Reshaping a nanobody against a Prochlorococcus nuclease

We start with a nanobody that lays all three of its CDR loops across the strands of a nuclease from Prochlorococcus. Every structure here is predicted, and every binding outcome is computed from those structures, not measured.

The target: MNKFFTKILILLASLFWFHSGVDAAEILQVTSSSVLLIGDHNRTYTVKLACTEITPDLEEESLKWLKKQLPRHTKVNLKPKGSVNGVLVAKVIPFDSEIDITEKYINEGLATNKC

The starting nanobody: ELQLVESGGGLVQAGGSLTVSCAASGFTDGIFFEGWSRQAPGKERELVAYITSSGSTDYEDTVKGRFTISRDNAKNTLYLQMNSLKPEDTAMYYCARWILDDGLQEYWGQGTQVTVSG

In silico complex, binder last:
Amino acid sequence: MNKFFTKILILLASLFWFHSGVDAAEILQVTSSSVLLIGDHNRTYTVKLACTEITPDLEEESLKWLKKQLPRHTKVNLKPKGSVNGVLVAKVIPFDSEIDITEKYINEGLATNKC
Amino acid sequence: ELQLVESGGGLVQAGGSLTVSCAASGFTDGIFFEGWSRQAPGKERELVAYITSSGSTDYEDTVKGRFTISRDNAKNTLYLQMNSLKPEDTAMYYCARWILDDGLQEYWGQGTQVTVSG
């Protein structure tokens, strides 16, 4: 009688479970030259780039550059270093390049390493 | 209230092994990641190992291959197995939890001393 609806319900549940089980952290927004909004499963949180110092006079140029490197939905690996005032401090490594974004920043002359 | 209590520290000779434990009491949902930090005299605290809620682990480069973090969820206990210890591993070892609730909240134990004599 309801085998068709049961099959659809099982399929939708499987899709939901699979989607939730393979979600990775992704960029939702670049909010400053060193601060990102991250989506991760059903959670949203702020990340500050670890070991990254940008002078105030480079803020606007660095922000534009970082938005180009980390468009919305970019998948990233986060390596936590701690937190400050409720904000996660982490290294951010895009899946496609596998290069810490701070290393790219330094190579552009926009940031210095501060660890 | 969440409390974290480290134990298992002590004096060990260089090349030796030691396991430190972190027992948690009190229950909170939303563990984002948890781990071990250390602080040597005159140095800043550094996160040396962590484990995420999904079980992914990572290590600071200077301890990779020597230290192993693990978690026993039934005992609500976090472990750090330290092998091939060096005098530079001498530090106060703190366990910590980061819980994502209304913002990211961090909780620390009081630490356990590990001293490696060479």
């Amino acid at each position: 009688m309801n085998k068709f609806f049961t099959k659809i319900l099982i399929l939708l549940a499987s899709l939901f479970w699979f989607h939730s089980g393979v979600d990775a952290a992704e960029i939702l927004q670049v909010t400053s030259s060193s601060v990102l909004l991250i989506g991760d499963h059903n959670r949203t949180y702020t990340v500050k780039l670890a070991c990254t110092e940008i002078t105030p006079d480079l803020e606007e140029e660095s922000l534009k550059w970082l938005k180009k490197q980390l468009p919305r939905h970019t998948k990233v690996n986060l390596k936590p270093k701690g937190s400050v005032n409720g904000v996660l401090v982490a290294k951010v490594i895009p899946f496609d390049s596998e290069i810490d974004i701070t290393e790219k920043y330094i190579n552009e002359g926009l940031a210095t390493n501060k660890c | 209230e969440l409390q974290l209590v480290e134990s298992g520290g002590g004096l060990v000779q260089a090349g030796g092994s030691l396991t430190v434990s972190c027992a948690a009491s009190g229950f909170t949902d939303g563990i984002f990641f948890e781990g071990w930090s250390r602080q040597a005299p005159g140095k800043e605290r550094e996160l040396v190992a962590y484990i995420t809620s999904s079980g992914s682990t990572d290590y600071e480069d200077t301890v990779k291959g020597r230290f192993t973090i693990s978690r026993d969820n039934a005992k609500n206990t976090l472990y750090l197995q330290m092998n091939s210890l060096k005098p530079e591993d001498t530090a106060m070892y703190y366990c910590a939890r980061w819980i994502l609730d209304d913002g990211l909240q961090e909780y620390w134990g009081q630490g356990t001393q590990v001293t490696v004599s060479g």

Numbering runs sequentially along each chain, without an antibody scheme. The nanobody's Phe32 and Phe33 cover a patch formed by target Tyr45, Pro80 and Leu88. CDR2 reaches target Lys79, while CDR3 lies against target Arg43 and the stretch from Gly82 to Leu88. This design is our first baseline, the running best on which each mutant is built.

We begin with phenylalanine 32 to serine and aspartate 58 to threonine. The ring rests on target Tyr45 and Leu88, and the acid pairs with target Lys79. Predicted affinity decreases sharply. No reliable pose emerges, perhaps because a hydrophobic contact and a salt bridge disappear together.

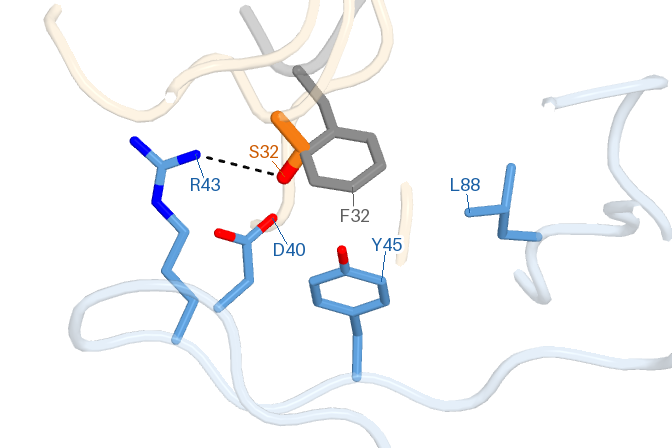
Phenylalanine 32 to serine near target Tyr45 and Leu88, with the old side chain gray, the new one orange and target residues blue. Here and below, any dashes link polar atoms that lie close in one sampled model; a bond that most other predictions lack is treated as absent in the text.

Next, phenylalanines 32 and 33 both go to tyrosine; Phe33 lies on target Pro80 and Leu88. The mutant is predicted to bind far worse. Its placement is uncertain, suggesting that at least one hydroxyl is unwelcome on this greasy patch.

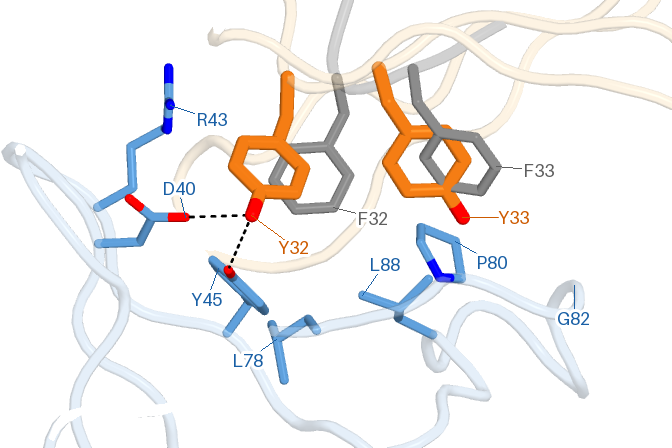
Phenylalanines 32 and 33 to tyrosine, beside target Tyr45, Pro80 and Leu88.

Now take phenylalanine 33 to glutamate and aspartate 58 to asparagine, altering the partners of target Pro80, Leu88 and Lys79. This comes out far behind in the prediction, without a dependable pose. Burying a charge and neutralizing a salt bridge could both be costly.

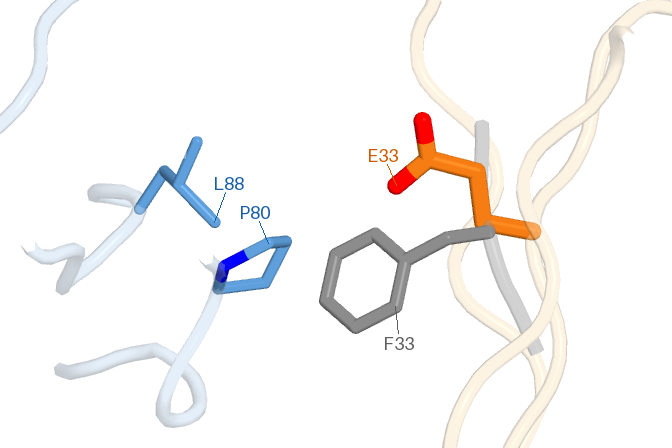
Phenylalanine 33 to glutamate, overlaid on the baseline pose by target Pro80 and Leu88.

In CDR3, we have tryptophan 98 to serine and glutamate 106 to alanine. Both original residues hydrogen-bond to target Ser83, and the tryptophan covers target Gly82. The pair is predicted to destabilize the complex greatly. The nanobody has no clear placement, plausibly for want of that grip.

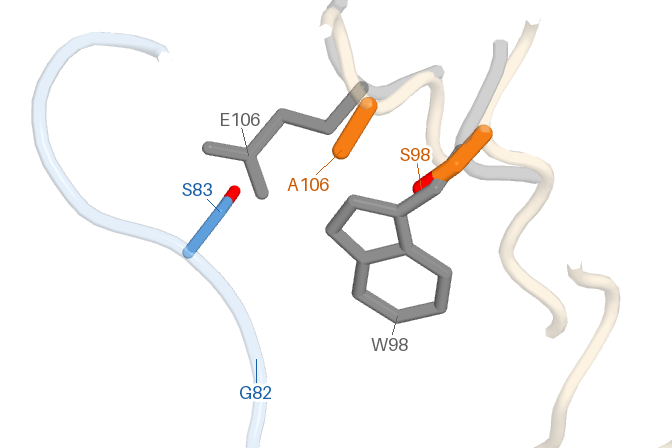
Tryptophan 98 to serine and glutamate 106 to alanine, overlaid on the baseline pose by target Gly82 and Ser83.

In CDR2, consider tyrosine 50 to glycine and serine 56 to arginine. The tyrosine touches target Pro80; the serine has no regular partner. Predicted affinity increases, and both substitutions enter the baseline. Arg56 hydrogen-bonds to target Asn77. Gly50 makes no contact, but Thr52 now meets target Pro80, Phe33 reaches target Gly82, and Asp58 pairs with target Lys81. Removing the ring may let its neighbors settle closer.

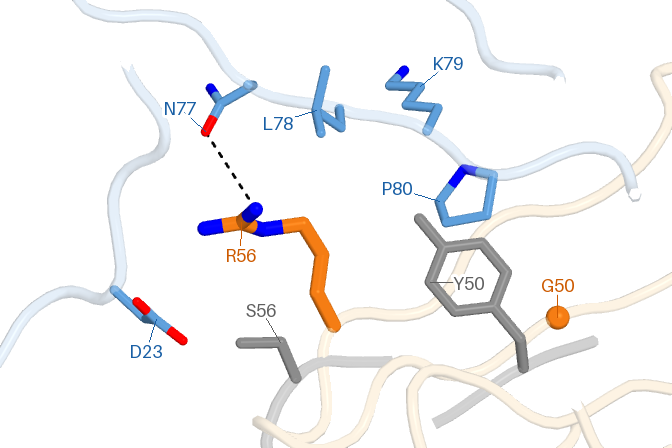
Tyrosine 50 to glycine and serine 56 to arginine, near target Asn77 and Pro80.

Then come phenylalanine 33 to glutamine and leucine 104 to phenylalanine. Both original residues touch target Leu88, and Leu104 shares a backbone hydrogen bond with target Gly86. The mutant is predicted to bind much worse, with no trustworthy pose. Glutamine may be too polar, or the new ring too bulky.

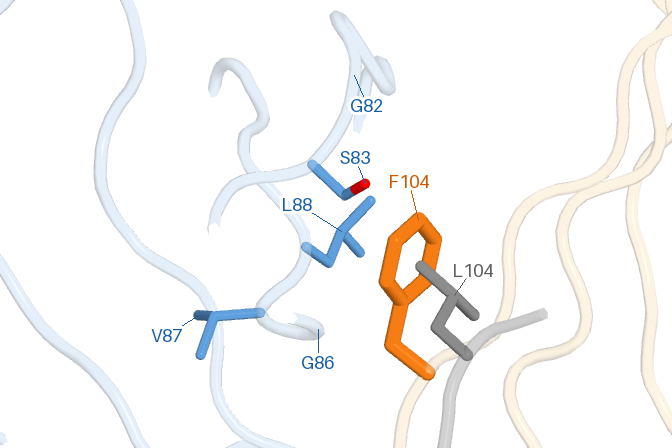
Leucine 104 to phenylalanine, beside target Ser83, Gly86 and Leu88.

Back in CDR1, we have glycine 30 to tyrosine and phenylalanine 32 to isoleucine. The glycine has no lasting contact, while the phenylalanine touches target Arg43, Tyr45 and Leu88. This comes out ahead in the prediction and becomes the baseline. Tyr30 lies against target Asp40, His41 and Arg43, hydrogen-bonding to the first two, while Ile32 keeps only target Tyr45. The new polar foothold probably outweighs the packing given up.

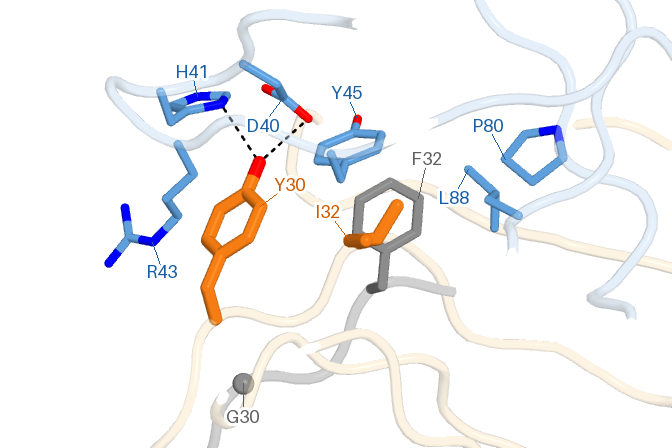
Glycine 30 to tyrosine and phenylalanine 32 to isoleucine, with target Asp40, His41, Arg43 and Tyr45.

What about serine 53 to asparagine with aspartate 58 to glutamate? The serine grazes target His41, and the aspartate bridges target Lys79 and Lys81. Predicted affinity decreases steeply. Asn53 remains peripheral, and Glu58 still touches target Lys79 but loses both salt bridges. The charge is unchanged, so side-chain length seems to matter.

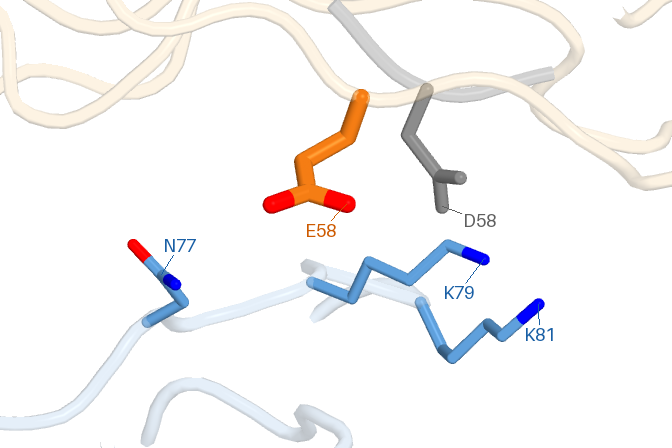
Aspartate 58 to glutamate, near target Asn77, Lys79 and Lys81.

Next are threonine 52 to methionine, at target Pro80, and tryptophan 98 to threonine, at target Gly82 and Ser83. These are predicted to destabilize the complex severely. Met52 adds a contact with target Leu78, but Thr98 disengages, and Phe33 and Leu100 lose some packing. The missing indole is a likely cause, though it is not tested alone.

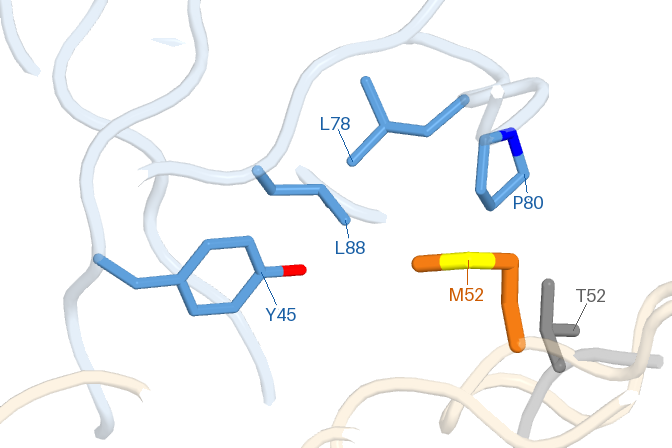
Threonine 52 to methionine, beside target Leu78 and Pro80.

Tyrosine 30 to serine and glutamate 106 to phenylalanine change the hydrogen-bond partners of target Asp40, His41 and Ser83. The mutant falls far behind in the prediction and finds no convincing pose. Serine is presumably too short, and phenylalanine's ring cannot replace glutamate's hydrogen bond.

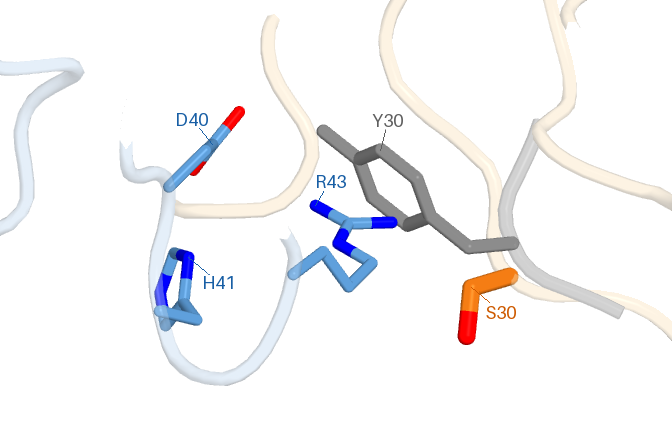
Tyrosine 30 to serine, with target Asp40, His41 and Arg43.

Serine 53 to threonine and arginine 56 to threonine involve light contacts: the serine brushes target His41, the arginine target Asp23, Asn77 and Phe95. Predicted affinity is about unchanged, so the baseline stays. Thr53 has no steady partner, while Thr56 hydrogen-bonds to target Asn77 and touches target Lys79. Ser54 loses its packing against target Asp23, so gains and losses may cancel.

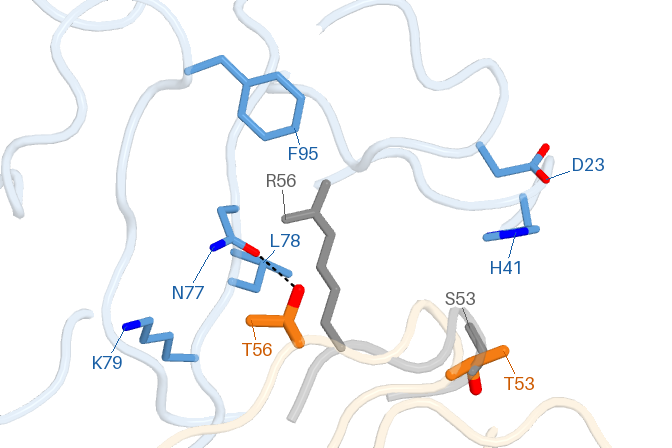
Serine 53 and arginine 56 to threonine, near target His41, Asn77 and Lys79.

Now arginine 56 to histidine, at that same lightly held edge, accompanies aspartate 58 to arginine, opposite target Lys79 and Lys81. This is predicted to bind far worse. His56 makes only glancing contact, Arg58 turns to target Asn77, and the nanobody shifts. Repulsion from the lysines is a reasonable explanation.

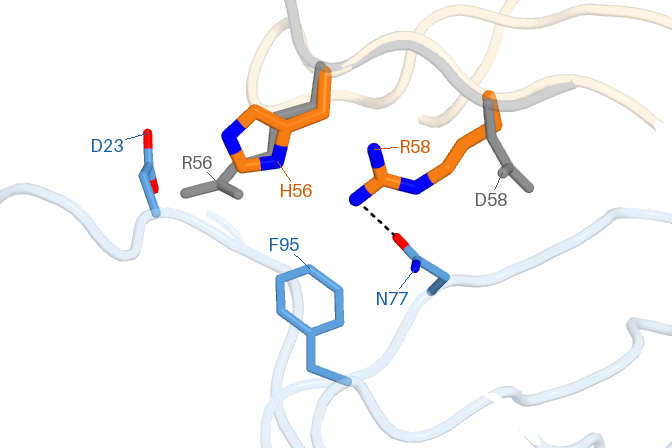
Arginine 56 to histidine and aspartate 58 to arginine near target Asp23, Asn77 and Phe95, with the baseline overlaid on the new pose.

Consider isoleucine 32 to valine, on target Tyr45, with phenylalanine 33 to tryptophan, on target Pro80 and Leu88. The pair is predicted to stabilize the complex, and we carry both forward. Val32 keeps target Tyr45 and Trp33 keeps target Pro80. Trp98 trades its hydrogen bond for packing against target Pro80 and Leu88, and Ser53 bonds to target Asp40. A smaller residue beside a larger one may fit this patch more snugly.

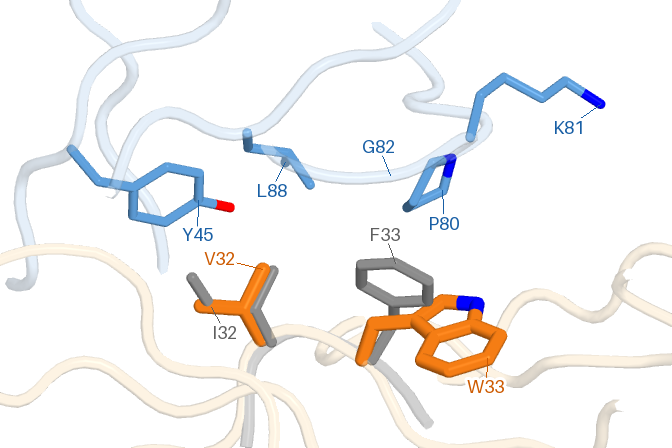
Isoleucine 32 to valine and phenylalanine 33 to tryptophan, with target Tyr45, Pro80 and Leu88.

We turn to leucine 100 to tyrosine and aspartate 102 to glycine. The leucine rests on target Arg43 and Tyr45; the aspartate has no consistent partner. Predicted affinity decreases. Tyr100 keeps those contacts and Gly102 adds none, but Thr52 leaves target Pro80 and Asp58 loses its bridge to target Lys81, hinting at a disturbance across the interface.

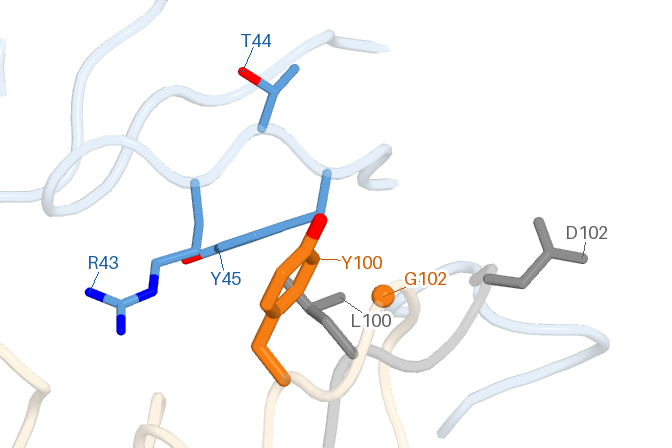
Leucine 100 to tyrosine and aspartate 102 to glycine, near target Arg43, Thr44 and Tyr45.

Leucine 100 to tyrosine also appears with tryptophan 33 to phenylalanine, over target Pro80. This comes out behind in the prediction. Tyr100 gains a hydrogen bond to the backbone of target Thr44, but Trp98 gives up target Pro80 and Leu88, suggesting that Trp33 supports that packing.

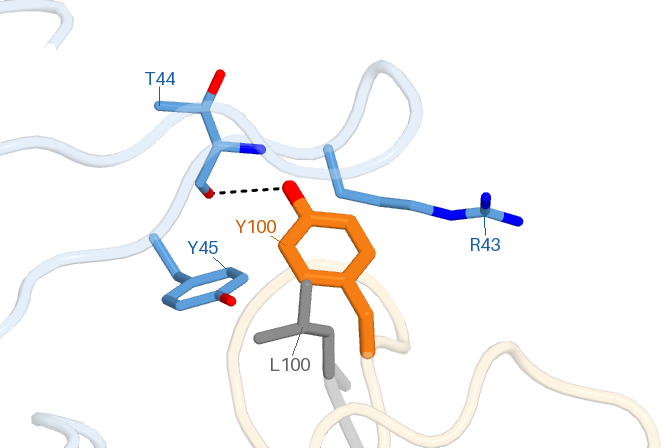
Leucine 100 to tyrosine, beside target Arg43, Thr44 and Tyr45.

Another mutant combines leucine 100 to tyrosine with aspartate 101 to arginine, a position without steady target contact. It is predicted to bind worse. Arg101 finds no partner and Tyr100 keeps leucine's contacts, while Thr52 and Asp58 lose the same interactions as in the Gly102 mutant. Tyrosine is the common suspect in these three results, although it never appears alone.

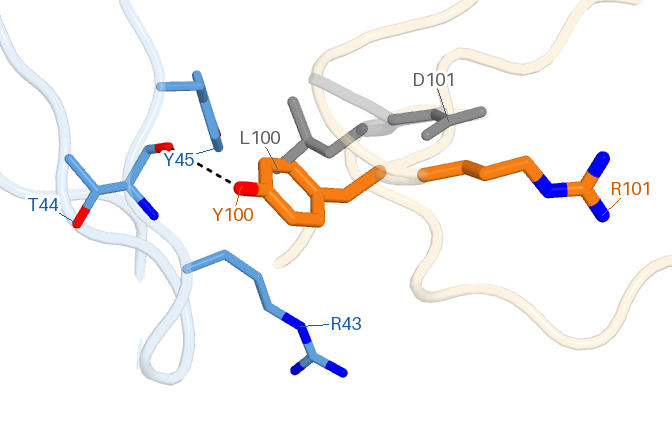
Leucine 100 to tyrosine and aspartate 101 to arginine, near target Arg43 and Tyr45.

Next come serine 54 to tyrosine and tryptophan 98 to lysine. The serine hydrogen-bonds to target Asp23, and the tryptophan covers target Pro80, Gly82 and Leu88. Predicted affinity decreases greatly. Tyr54 spreads over target Asp23 through Ala25 and bonds to the backbone of target Leu78, but Lys98 retains only target Leu88. Gains at the rim apparently cannot replace a central aromatic ring.

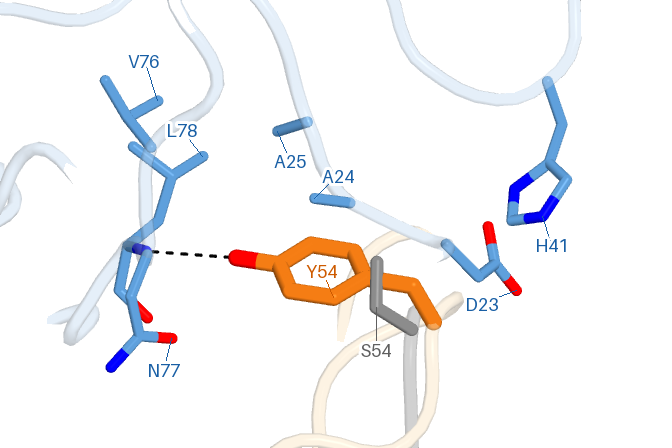
Serine 54 to tyrosine, with target Asp23, Ala24, Ala25 and Leu78.

Take valine 32 to leucine, on target Tyr45, with glycine 50 to proline, where there is no regular contact. This is predicted to destabilize the complex strongly. Leu32 keeps its partner and Pro50 meets target Pro80, but the nanobody moves and Tyr30 loses target Asp40. Proline may distort its strand, or the added bulk may displace the loops.

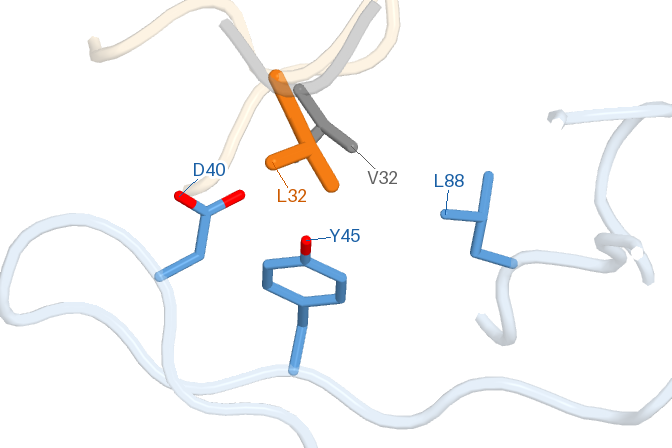
Valine 32 to leucine, near target Asp40, Tyr45 and Leu88.

Now we have arginine 56 to serine and leucine 104 to phenylalanine. The arginine contacts target Asp23 and Phe95, the leucine target Gly86 and Leu88. The mutant is predicted to bind much worse. Ser56 bonds to target Asn77, and Phe104 still packs but loses the backbone hydrogen bond to target Gly86. Since threonine seems tolerated at 56, suspicion falls more on the ring.

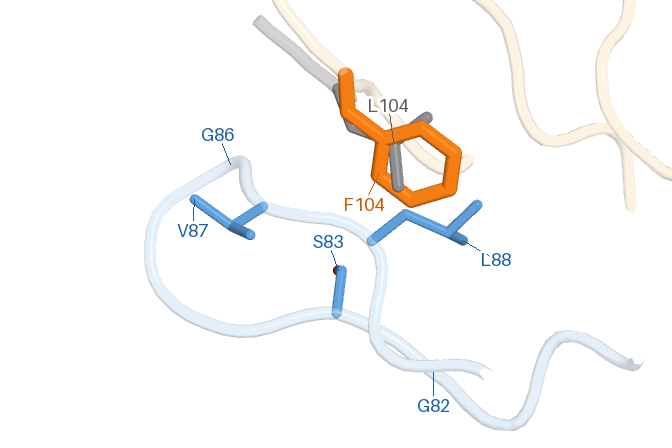
Leucine 104 to phenylalanine, with target Ser83, Gly86 and Leu88.

The best design overall therefore carries Tyr30, Val32, Trp33, Gly50 and Arg56. It is predicted to bind far better than the start, with a confidently modelled interface.

Its sequence: ELQLVESGGGLVQAGGSLTVSCAASGFTDYIVWEGWSRQAPGKERELVAGITSSGRTDYEDTVKGRFTISRDNAKNTLYLQMNSLKPEDTAMYYCARWILDDGLQEYWGQGTQVTVSG

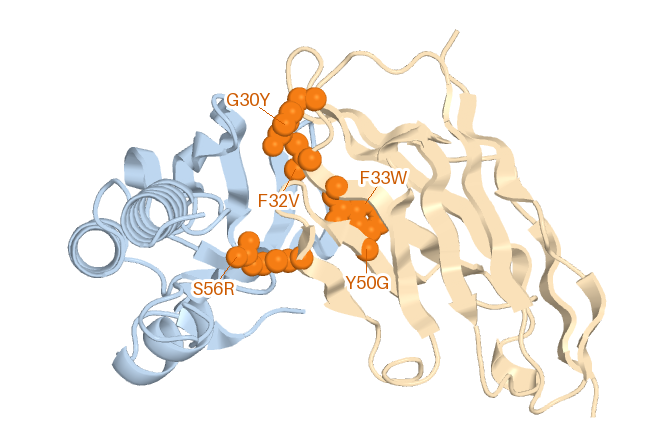
The final complex, with the target pale blue, the nanobody pale orange and side chains that differ from the start as orange spheres.

So what does this target want? Substitutions come in pairs here, so individual roles are inferred. The predictions favor tryptophans at nanobody positions 33 and 98 over the patch around target Pro80, with aliphatic Val32 and Leu100 against target Tyr45. Around that core, they favor Tyr30 reaching target Asp40 and His41, a short acid at 58 facing the target's lysines, Leu104 beside target Gly86, and Glu106 bonding to target Ser83. Position 50 seems best left small, while 56 appears more forgiving. They disfavor small polar or charged replacements for the core rings, tyrosine at 100, phenylalanine at 104, proline at 50, and lengthening, neutralizing or reversing the charge of Asp58.